Editing an antibody Fv against an acyl-CoA thioesterase

The target is an acyl-CoA thioesterase from an Actinomycetota bacterium.

Target sequence: MYVARVALRWSDMDALGHINNSEYLRYLEQARIEFLADAAAAGVRREAGLLVARHEVDYRKPMPYRREPVEIATWVDKIGTTSFTFGHEVIADEVVHARARTVIVCIDEQSRPTPVPTSLRKHLEGFTR

Starting heavy and light chains, each numbered sequentially: VH: QVQLVQSGAEVKKPGESVKVSCKASGYIYKSFLIHWVRQAPGQGLEWMGWIKLKDGETQYNEKFKGRVTITADKSTSTAYMELSSLRSEDTAVYYCARLMEYEAYWGQGTTVTVSS VL: DIQMTQSPSSLSASVGDRVTITCKASQNINDYLAWYQQKPGKAPKLLISSANELQSGVPSRFSGSGSGTDFTLTISSLQPEDFATYFCQQNLEYPYTFGQGTKVEIK

The two are predicted to dock like this:
């Protein structure tokens, strides 16, 4: 399990005073960026492009604005030949506000699917459930 | 892996107080709640309250408000539940737990016996 | 508070039997329902979250169904290790509340 901390912005709220559902994808993106930065720091080489192919998001409880960062739990749900799937939970004070899955495809310079690089695959295996 | 390790069993007399500890380890969230739940012999589970380990914020079940005090020592990642003015009906196993929508982790339980 | 009512309070069944336990909430809790197994002298073990999501490592003979106010735990083929007490719990709002439990005895 990987955990990133993501700050909210006051402007992320909708007219009902809760975080707009569209903003969750931005929080998930920040968590993925931090995951991949830590992977690079651990020696994983950038050998393929990464493209988001799909998001699935379940919005559980409405999330009010809060000054403390929210916590984004990230794990690897599945590793395929050319793709892998992150699982995510958006958490504040142990309340799950959203649950998500994100499919990432590894791509070559022509944006064609390519095998998950060996170093990335080994790193991802450390975060499977 | 999250682990919750509780203090040992207690035998008390009516009118006394008991303080149970719960040490948390292996957690990766900074916002971490410890819940307290009790179970009288042969009975169901009864939620008592929680404490946010980070800052000591609490919420109590109104049934126990006034007799239960939940505290935390952030430096040791330990929560405490103190129940005062004990009566024989307070004989139970007391659990600390992390209770989330998709996950639950429980301490091993602490048996508190109140007898005269 | 949200009251959780289980039935039956106890049952006896043979190995291989299909066992059904029901849980009724006093108000709509959507799918905010957990099922626990508890063996004597042990802490509760989470079996099912969100009414129907089986926890990792829990045998596939366990399943949950329902939403709103009426929920069911099913054991499709009872095994000797399934002797335990089963509790439902709502986690929509505080105070969290539990069903009174269903004791499953194996003949």
């Amino acid at each position: 399990m990987y955990v990133a901390r993501v700050a909210l912005r006051w402007s992320d709220m909708d007219a009902l005073g809760h975080i707009n559902n569209s903003e969750y994808l931005r929080y998930l993106e920040q968590a993925r960026i931090e995951f991949l930065a830590d992977a690079a720091a651990a020696g994983v080489r950038r050998e393929a492009g990464l493209l988001v192919a799909r998001h699935e998001v379940d919005y559980r409880k409405p999330m009010p604005y809060r000054r403390e960062p929210v916590e984004i739990a990230t794990w690897v749900d599945k590793i395929g030949t050319t793709s892998f799937t992150f699982g995510h939970e958006v958490i504040a004070d142990e309340v799950v506000h959203a649950r998500a899955r994100t499919v990432i495809v590894c791509i070559d310079e022509q944006s064609r699917p390519t095998p998950v690089p060996t170093s990335l695959r080994k790193h991802l295996e450390g975060f499977t459930r | 892996q999250v682990q919750l390790v509780q203090s040992g069993a207690e035998v008390k007399k009516p009118g006394e107080s008991v303080k149970v500890s719960c040490k948390a380890s292996g957690y990766i969230y900074k916002s971490f709640l410890i819940h307290w739940v009790r179970q009288a012999p042969g009975q169901g589970l009864e939620w008592m309250g929680w404490i946010k380990l980070k800052d000591g914020e609490t919420q109590y079940n109104e049934k126990f408000k006034g007799r239960v005090t939940i505290t935390a020592d952030k430096s040791t990642s330990t929560a405490y539940m103190e129940l005062s003015s004990l009566r024989s009906e307070d004989t139970a196993v007391y659990y600390c737990a992390r209770l989330m929508e998709y996950e639950a982790y429980w301490g091993q339980g602490t048996t508190v016996t109140v007898s005269s | 508070d949200i009251q959780m009512t289980q039935s039956p309070s106890s049952l006896s069944a043979s190995v291989g039997d299909r066992v059904t336990i029901t849980c009724k909430a006093s108000q709509n809790i959507n799918d905010y329902l957990a099922w626990y197994q508890q063996k004597p002298g042990k802490a509760p073990k989470l079996l099912i979250s969100s009414a129907n999501e089986l926890q990792s490592g829990v045998p596939s003979r366990f399943s949950g169904s329902g939403s709103g106010t009426d929920f069911t735990l099913t054991i499709s083929s009872l095994q000797p290790e399934d002797f335990a007490t089963y509790f439902c719990q709502q986690n929509l709002e505080y105070p969290y509340t539990f069903g009174q439990g269903t004791k499953v005895e194996i003949k």

All structures and binding effects here are model predictions, not experimental findings.

The first design is heavy Y29G + heavy F32W + light D31S. Predicted binding is greatly reduced, and the complex cannot be modelled with confidence. In the starting design, heavy Tyr29 rests against target Val3, Glu71, Ala73 and Ile91, heavy Phe32 grazes target Glu94, and light Asp31 forms a salt bridge with target Arg60. The edits remove a ring, enlarge another and delete a charge, so any of them could be responsible. The starting design remains the parent, the best so far, on which the next edit is made.

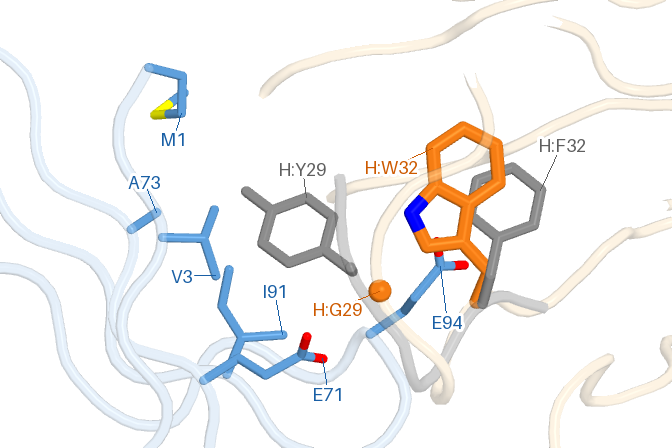
Heavy Y29G + heavy F32W laid onto the parent's pose near target Val3, Glu71, Ile91 and Glu94, with old side chains gray, new ones orange and target residues blue. In every panel, a dashed line is a polar contact in that particular model; some don't hold up in repeat predictions, and the text doesn't count them.

With light Y32F, predicted binding is improved. Light Tyr32 lay against target Lys61, whereas phenylalanine lies against both Arg60 and Lys61. These basic residues have long hydrocarbon stems, which a ring without a hydroxyl may cover more comfortably. This design becomes the parent.

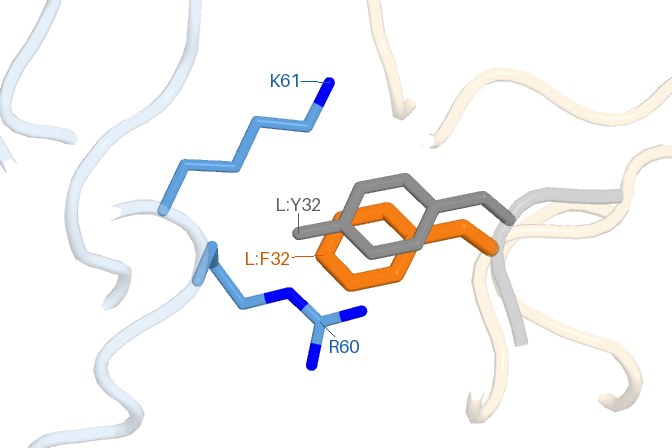
Light Y32F with target Arg60 and Lys61.

Next, heavy E101R leaves predicted binding sharply reduced, with no reliable pose. Heavy Glu101 pairs with target Arg60 and touches target Val96. Arginine would turn that attraction into a meeting of positive charges, a likely reason for the loss. The parent keeps its glutamate.

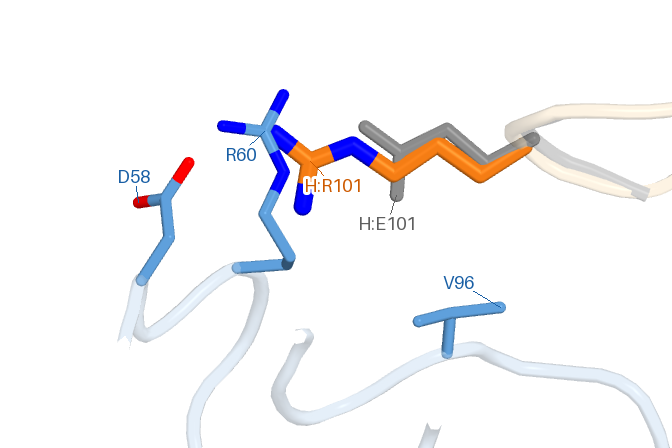
Heavy E101R laid onto the parent's pose, with target Asp58, Arg60 and Val96.

Heavy E101S follows, and predicted binding is again greatly reduced. The pose is uncertain, but a small, neutral serine can neither repel target Arg60 nor form a salt bridge with it. Taken with the arginine result, this suggests that the glutamate's own interactions matter, and it stays.

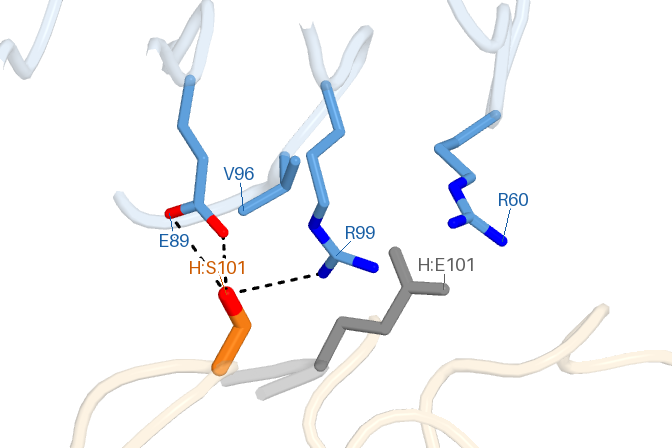
Heavy E101S with target Arg60, Glu89, Val96 and Arg99.

For heavy Y29W + heavy M100K + light E53W, predicted binding is much reduced and no dependable complex emerges. Tryptophan needs more room than heavy Tyr29. Lysine puts a charge where heavy Met100 lies against target Ile91 and Glu94, and light Glu53 can no longer pair with target Arg99. These possible costs cannot be separated, and none of the edits is kept.

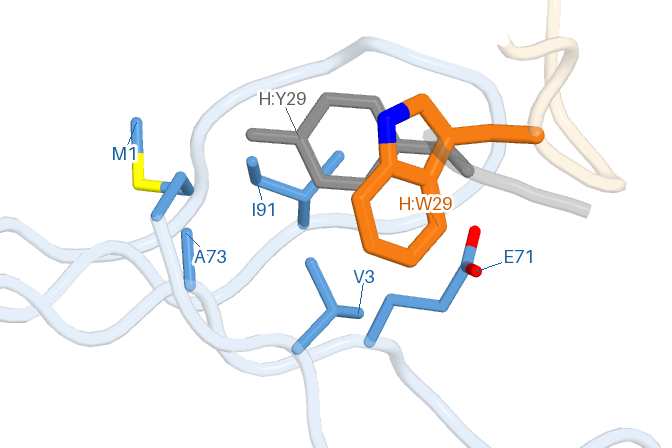
Heavy Y29W laid onto the parent's pose, with target Met1, Val3, Glu71, Ala73 and Ile91.

The combination heavy Y29S + light F32L + light N91S also has greatly reduced predicted binding. It removes the heavy ring beside target Val3 and Ile91 and the light ring on target Arg60 and Lys61. Light Asn91 bonds to Lys61 through its backbone, which serine could in principle still do. Without a trustworthy pose the cause stays open, and the parent stands.

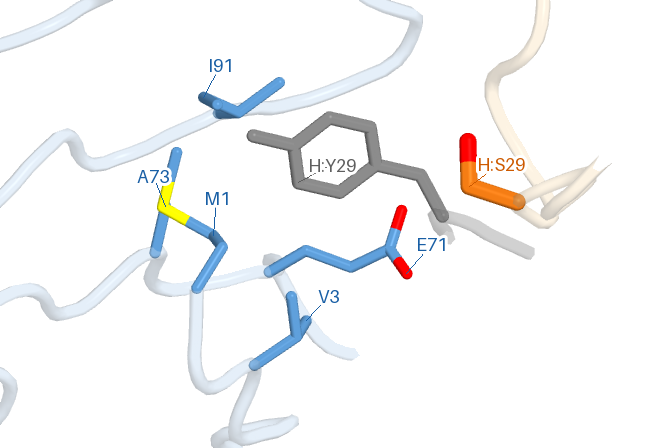
Heavy Y29S laid onto the parent's pose, with target Met1, Val3, Glu71, Ala73 and Ile91.

Predicted binding is strongly reduced by heavy Y29L + heavy E101D + light S50Y, and the placement of the antibody is unresolved. Leucine offers less surface than heavy Tyr29. Aspartate keeps the charge of heavy Glu101 but is shorter, so it may struggle to reach target Arg60. Tyrosine adds bulk where light Ser50 only brushes that same arginine. No edit can be singled out, and all are dropped.

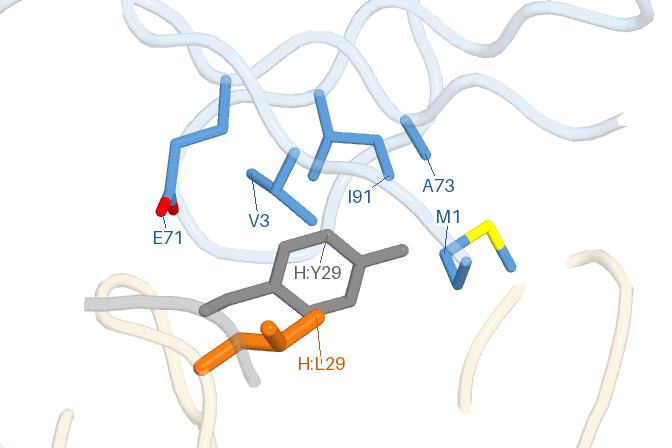
Heavy Y29L laid onto the parent's pose, with target Met1, Val3, Glu71, Ala73 and Ile91.

Heavy F32L comes next, and predicted binding is improved. Both phenylalanine and leucine make only marginal contact with target Glu94, so the contacts do not explain the gain. This design is the new parent.

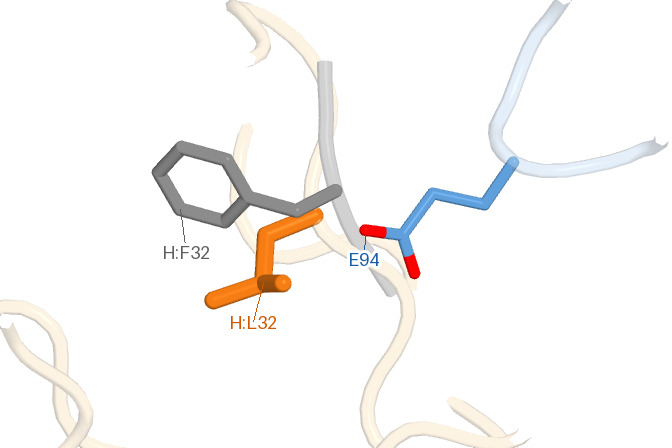
Heavy F32L with target Glu94.

Under heavy Y29I + heavy M100V + heavy E101Y, predicted binding is greatly reduced, with no credible pose. Shorter, branched side chains replace heavy Tyr29 and Met100, both of which touch target Ile91. Tyrosine also removes the charge with which heavy Glu101 holds target Arg60. That fits the single edits at position 101, although the other changes may contribute. The parent is retained.

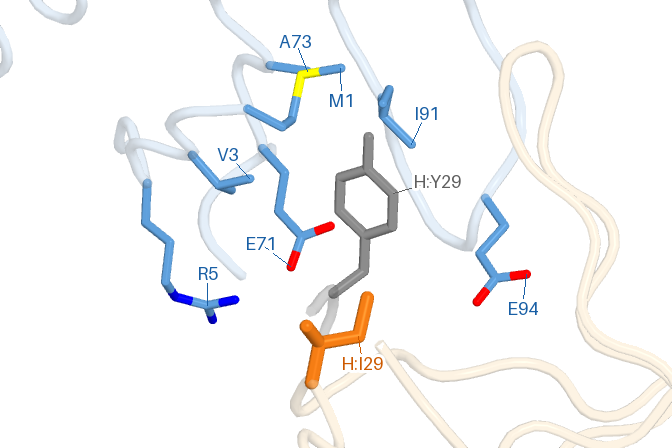
Heavy Y29I with target Val3, Arg5, Glu71, Ala73, Ile91 and Glu94.

The next design, heavy K52N + heavy M100K + light F32W, shows severely reduced predicted binding and cannot be positioned reliably. Asparagine gives up the salt bridge between heavy Lys52 and target Asp93, lysine brings a charge toward the nonpolar target Ile91, and tryptophan enlarges the ring on target Arg60 and Lys61. Heavy M100K has not been tried alone, so its recurrence does not make it the cause. These edits are discarded.

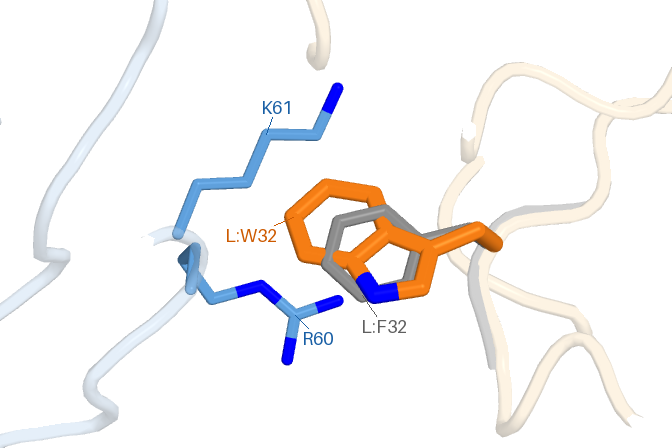
Light F32W laid onto the parent's pose, with target Arg60 and Lys61.

With heavy Y29V + heavy S31E + heavy L33K, predicted binding is improved. Heavy Val29 gives up the tyrosine's packing and merely skims target Glu94, while heavy Ile28 loses its contacts with target Met1, Val3 and Arg5. Heavy Ser31 had a hydrogen bond to target Asp93. Glu31 now bonds to that residue's backbone and forms a salt bridge with target Arg66, despite lying near Asp93's negative charge.

Heavy Lys33 keeps the leucine's packing and backbone bond with target Glu94, and adds a salt bridge, packing and a hydrogen bond with target Asp93. Light Ser50 also gains a hydrogen bond to target Arg60. The new polar contacts plausibly outweigh the lost packing, though no single edit can be credited. Heavy Tyr29 is evidently replaceable in this setting, which cautions against blaming its loss for the earlier results. All three edits pass into the new parent.

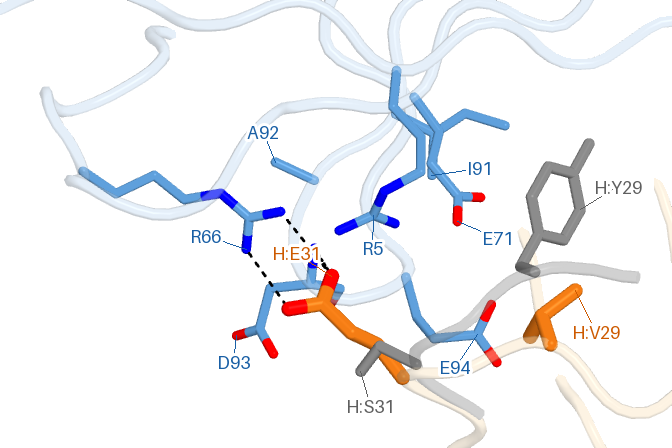
Heavy Y29V + heavy S31E with target Arg5, Arg66, Glu71, Ile91, Asp93 and Glu94.

After heavy Y102W, predicted binding is greatly reduced, and the model finds no convincing arrangement. Heavy Tyr102 hydrogen-bonds to target Arg60 while its ring sits against target Val96 and Arg99. Tryptophan is wider and lacks the hydroxyl, so it probably cannot do both jobs. The tyrosine stays.

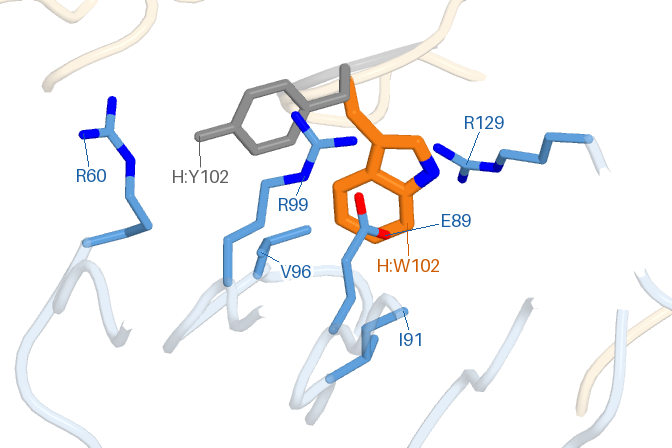
Heavy Y102W laid onto the parent's pose, with target Arg60, Val96 and Arg99.

Light N91Y gives much reduced predicted binding. The backbone bond from light Asn91 to target Lys61 disappears, and the tyrosine makes only glancing contact with target Arg60 and Val95. The pose shifts, perhaps to make room for the ring, and heavy Glu31 loses its hold on target Asp93. New contacts, including hydrogen bonds from heavy His35 and Glu101 to target Glu94, apparently do not compensate. The edit is set aside.

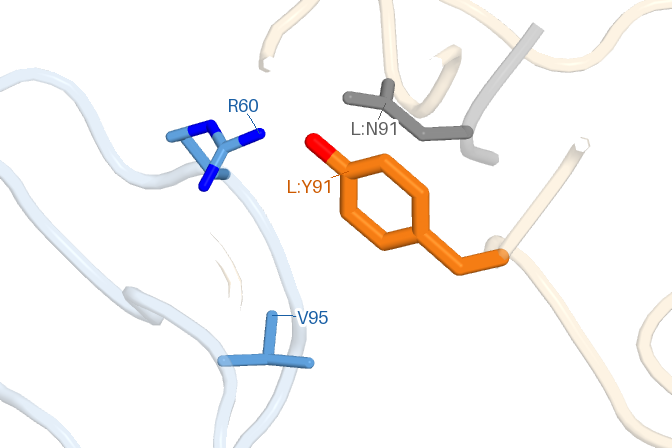
Light N91Y with target Arg60 and Val95.

In the design with light F32V, predicted binding is greatly reduced. Valine scarcely reaches target Arg60 and Lys61, which the phenylalanine covered, and light Leu92 loses its backbone bond to Lys61. Heavy Glu103 is no longer close to the like charge of target Glu89, but any relief is insufficient. A nonpolar side chain here seems to need the reach of a ring, and the parent keeps phenylalanine.

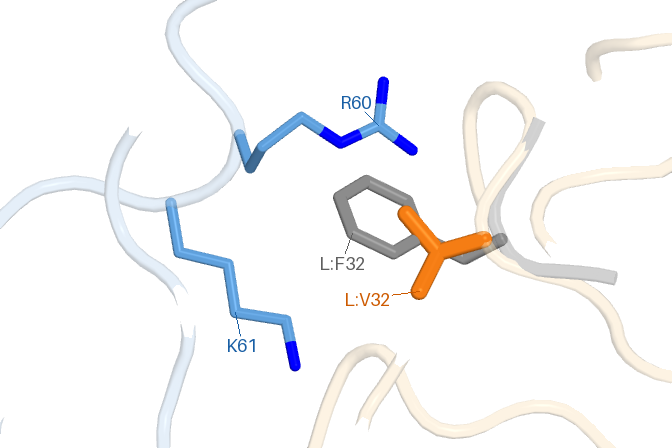
Light F32V with target Arg60 and Lys61.

The best design overall carries heavy Y29V + heavy S31E + heavy F32L + heavy L33K + light Y32F. Its predicted binding is greatly improved over the start, and its interface is modelled with confidence.

Final heavy and light chains: VH: QVQLVQSGAEVKKPGESVKVSCKASGYIVKELKIHWVRQAPGQGLEWMGWIKLKDGETQYNEKFKGRVTITADKSTSTAYMELSSLRSEDTAVYYCARLMEYEAYWGQGTTVTVSS VL: DIQMTQSPSSLSASVGDRVTITCKASQNINDFLAWYQQKPGKAPKLLISSANELQSGVPSRFSGSGSGTDFTLTISSLQPEDFATYFCQQNLEYPYTFGQGTKVEIK

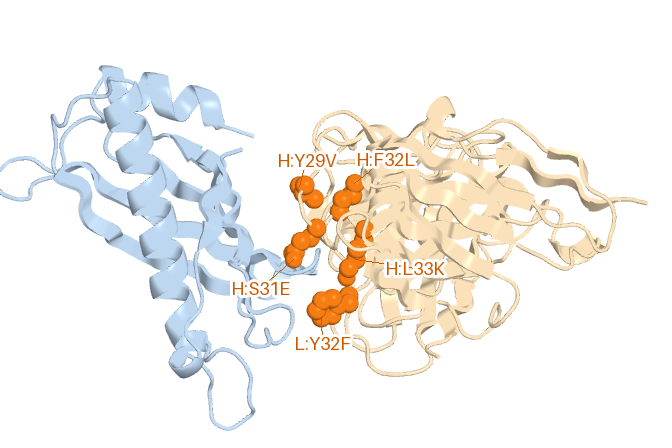
The final complex, with the target pale blue, the antibody pale orange and the changed side chains as orange spheres.

The predictions favor a binder that surrounds target Arg60 and Lys61. The best support, from single edits, is for glutamate at heavy 101, tyrosine at heavy 102, phenylalanine at light 32 and asparagine at light 91. Light Asp31 and Ser50 add polar contacts to Arg60, and the backbones of light 91 and 92 hold Lys61.

At target Asp93 and Glu94, the favored design places basic side chains, namely heavy Lys33, Lys52 and Arg98. Heavy Glu31 and light Glu53 meet target Arg66 and Arg99, and heavy Met100 covers target Ile91. None of these was tested alone, so their individual importance is less certain. Leucine is preferred to phenylalanine at heavy 32, and packing near target Val3 can be given up when the accompanying edits are present.

The predictions argue against removing or reversing the charge at heavy 101, shrinking light 32 to valine, and adding bulk at heavy 102 or light 91.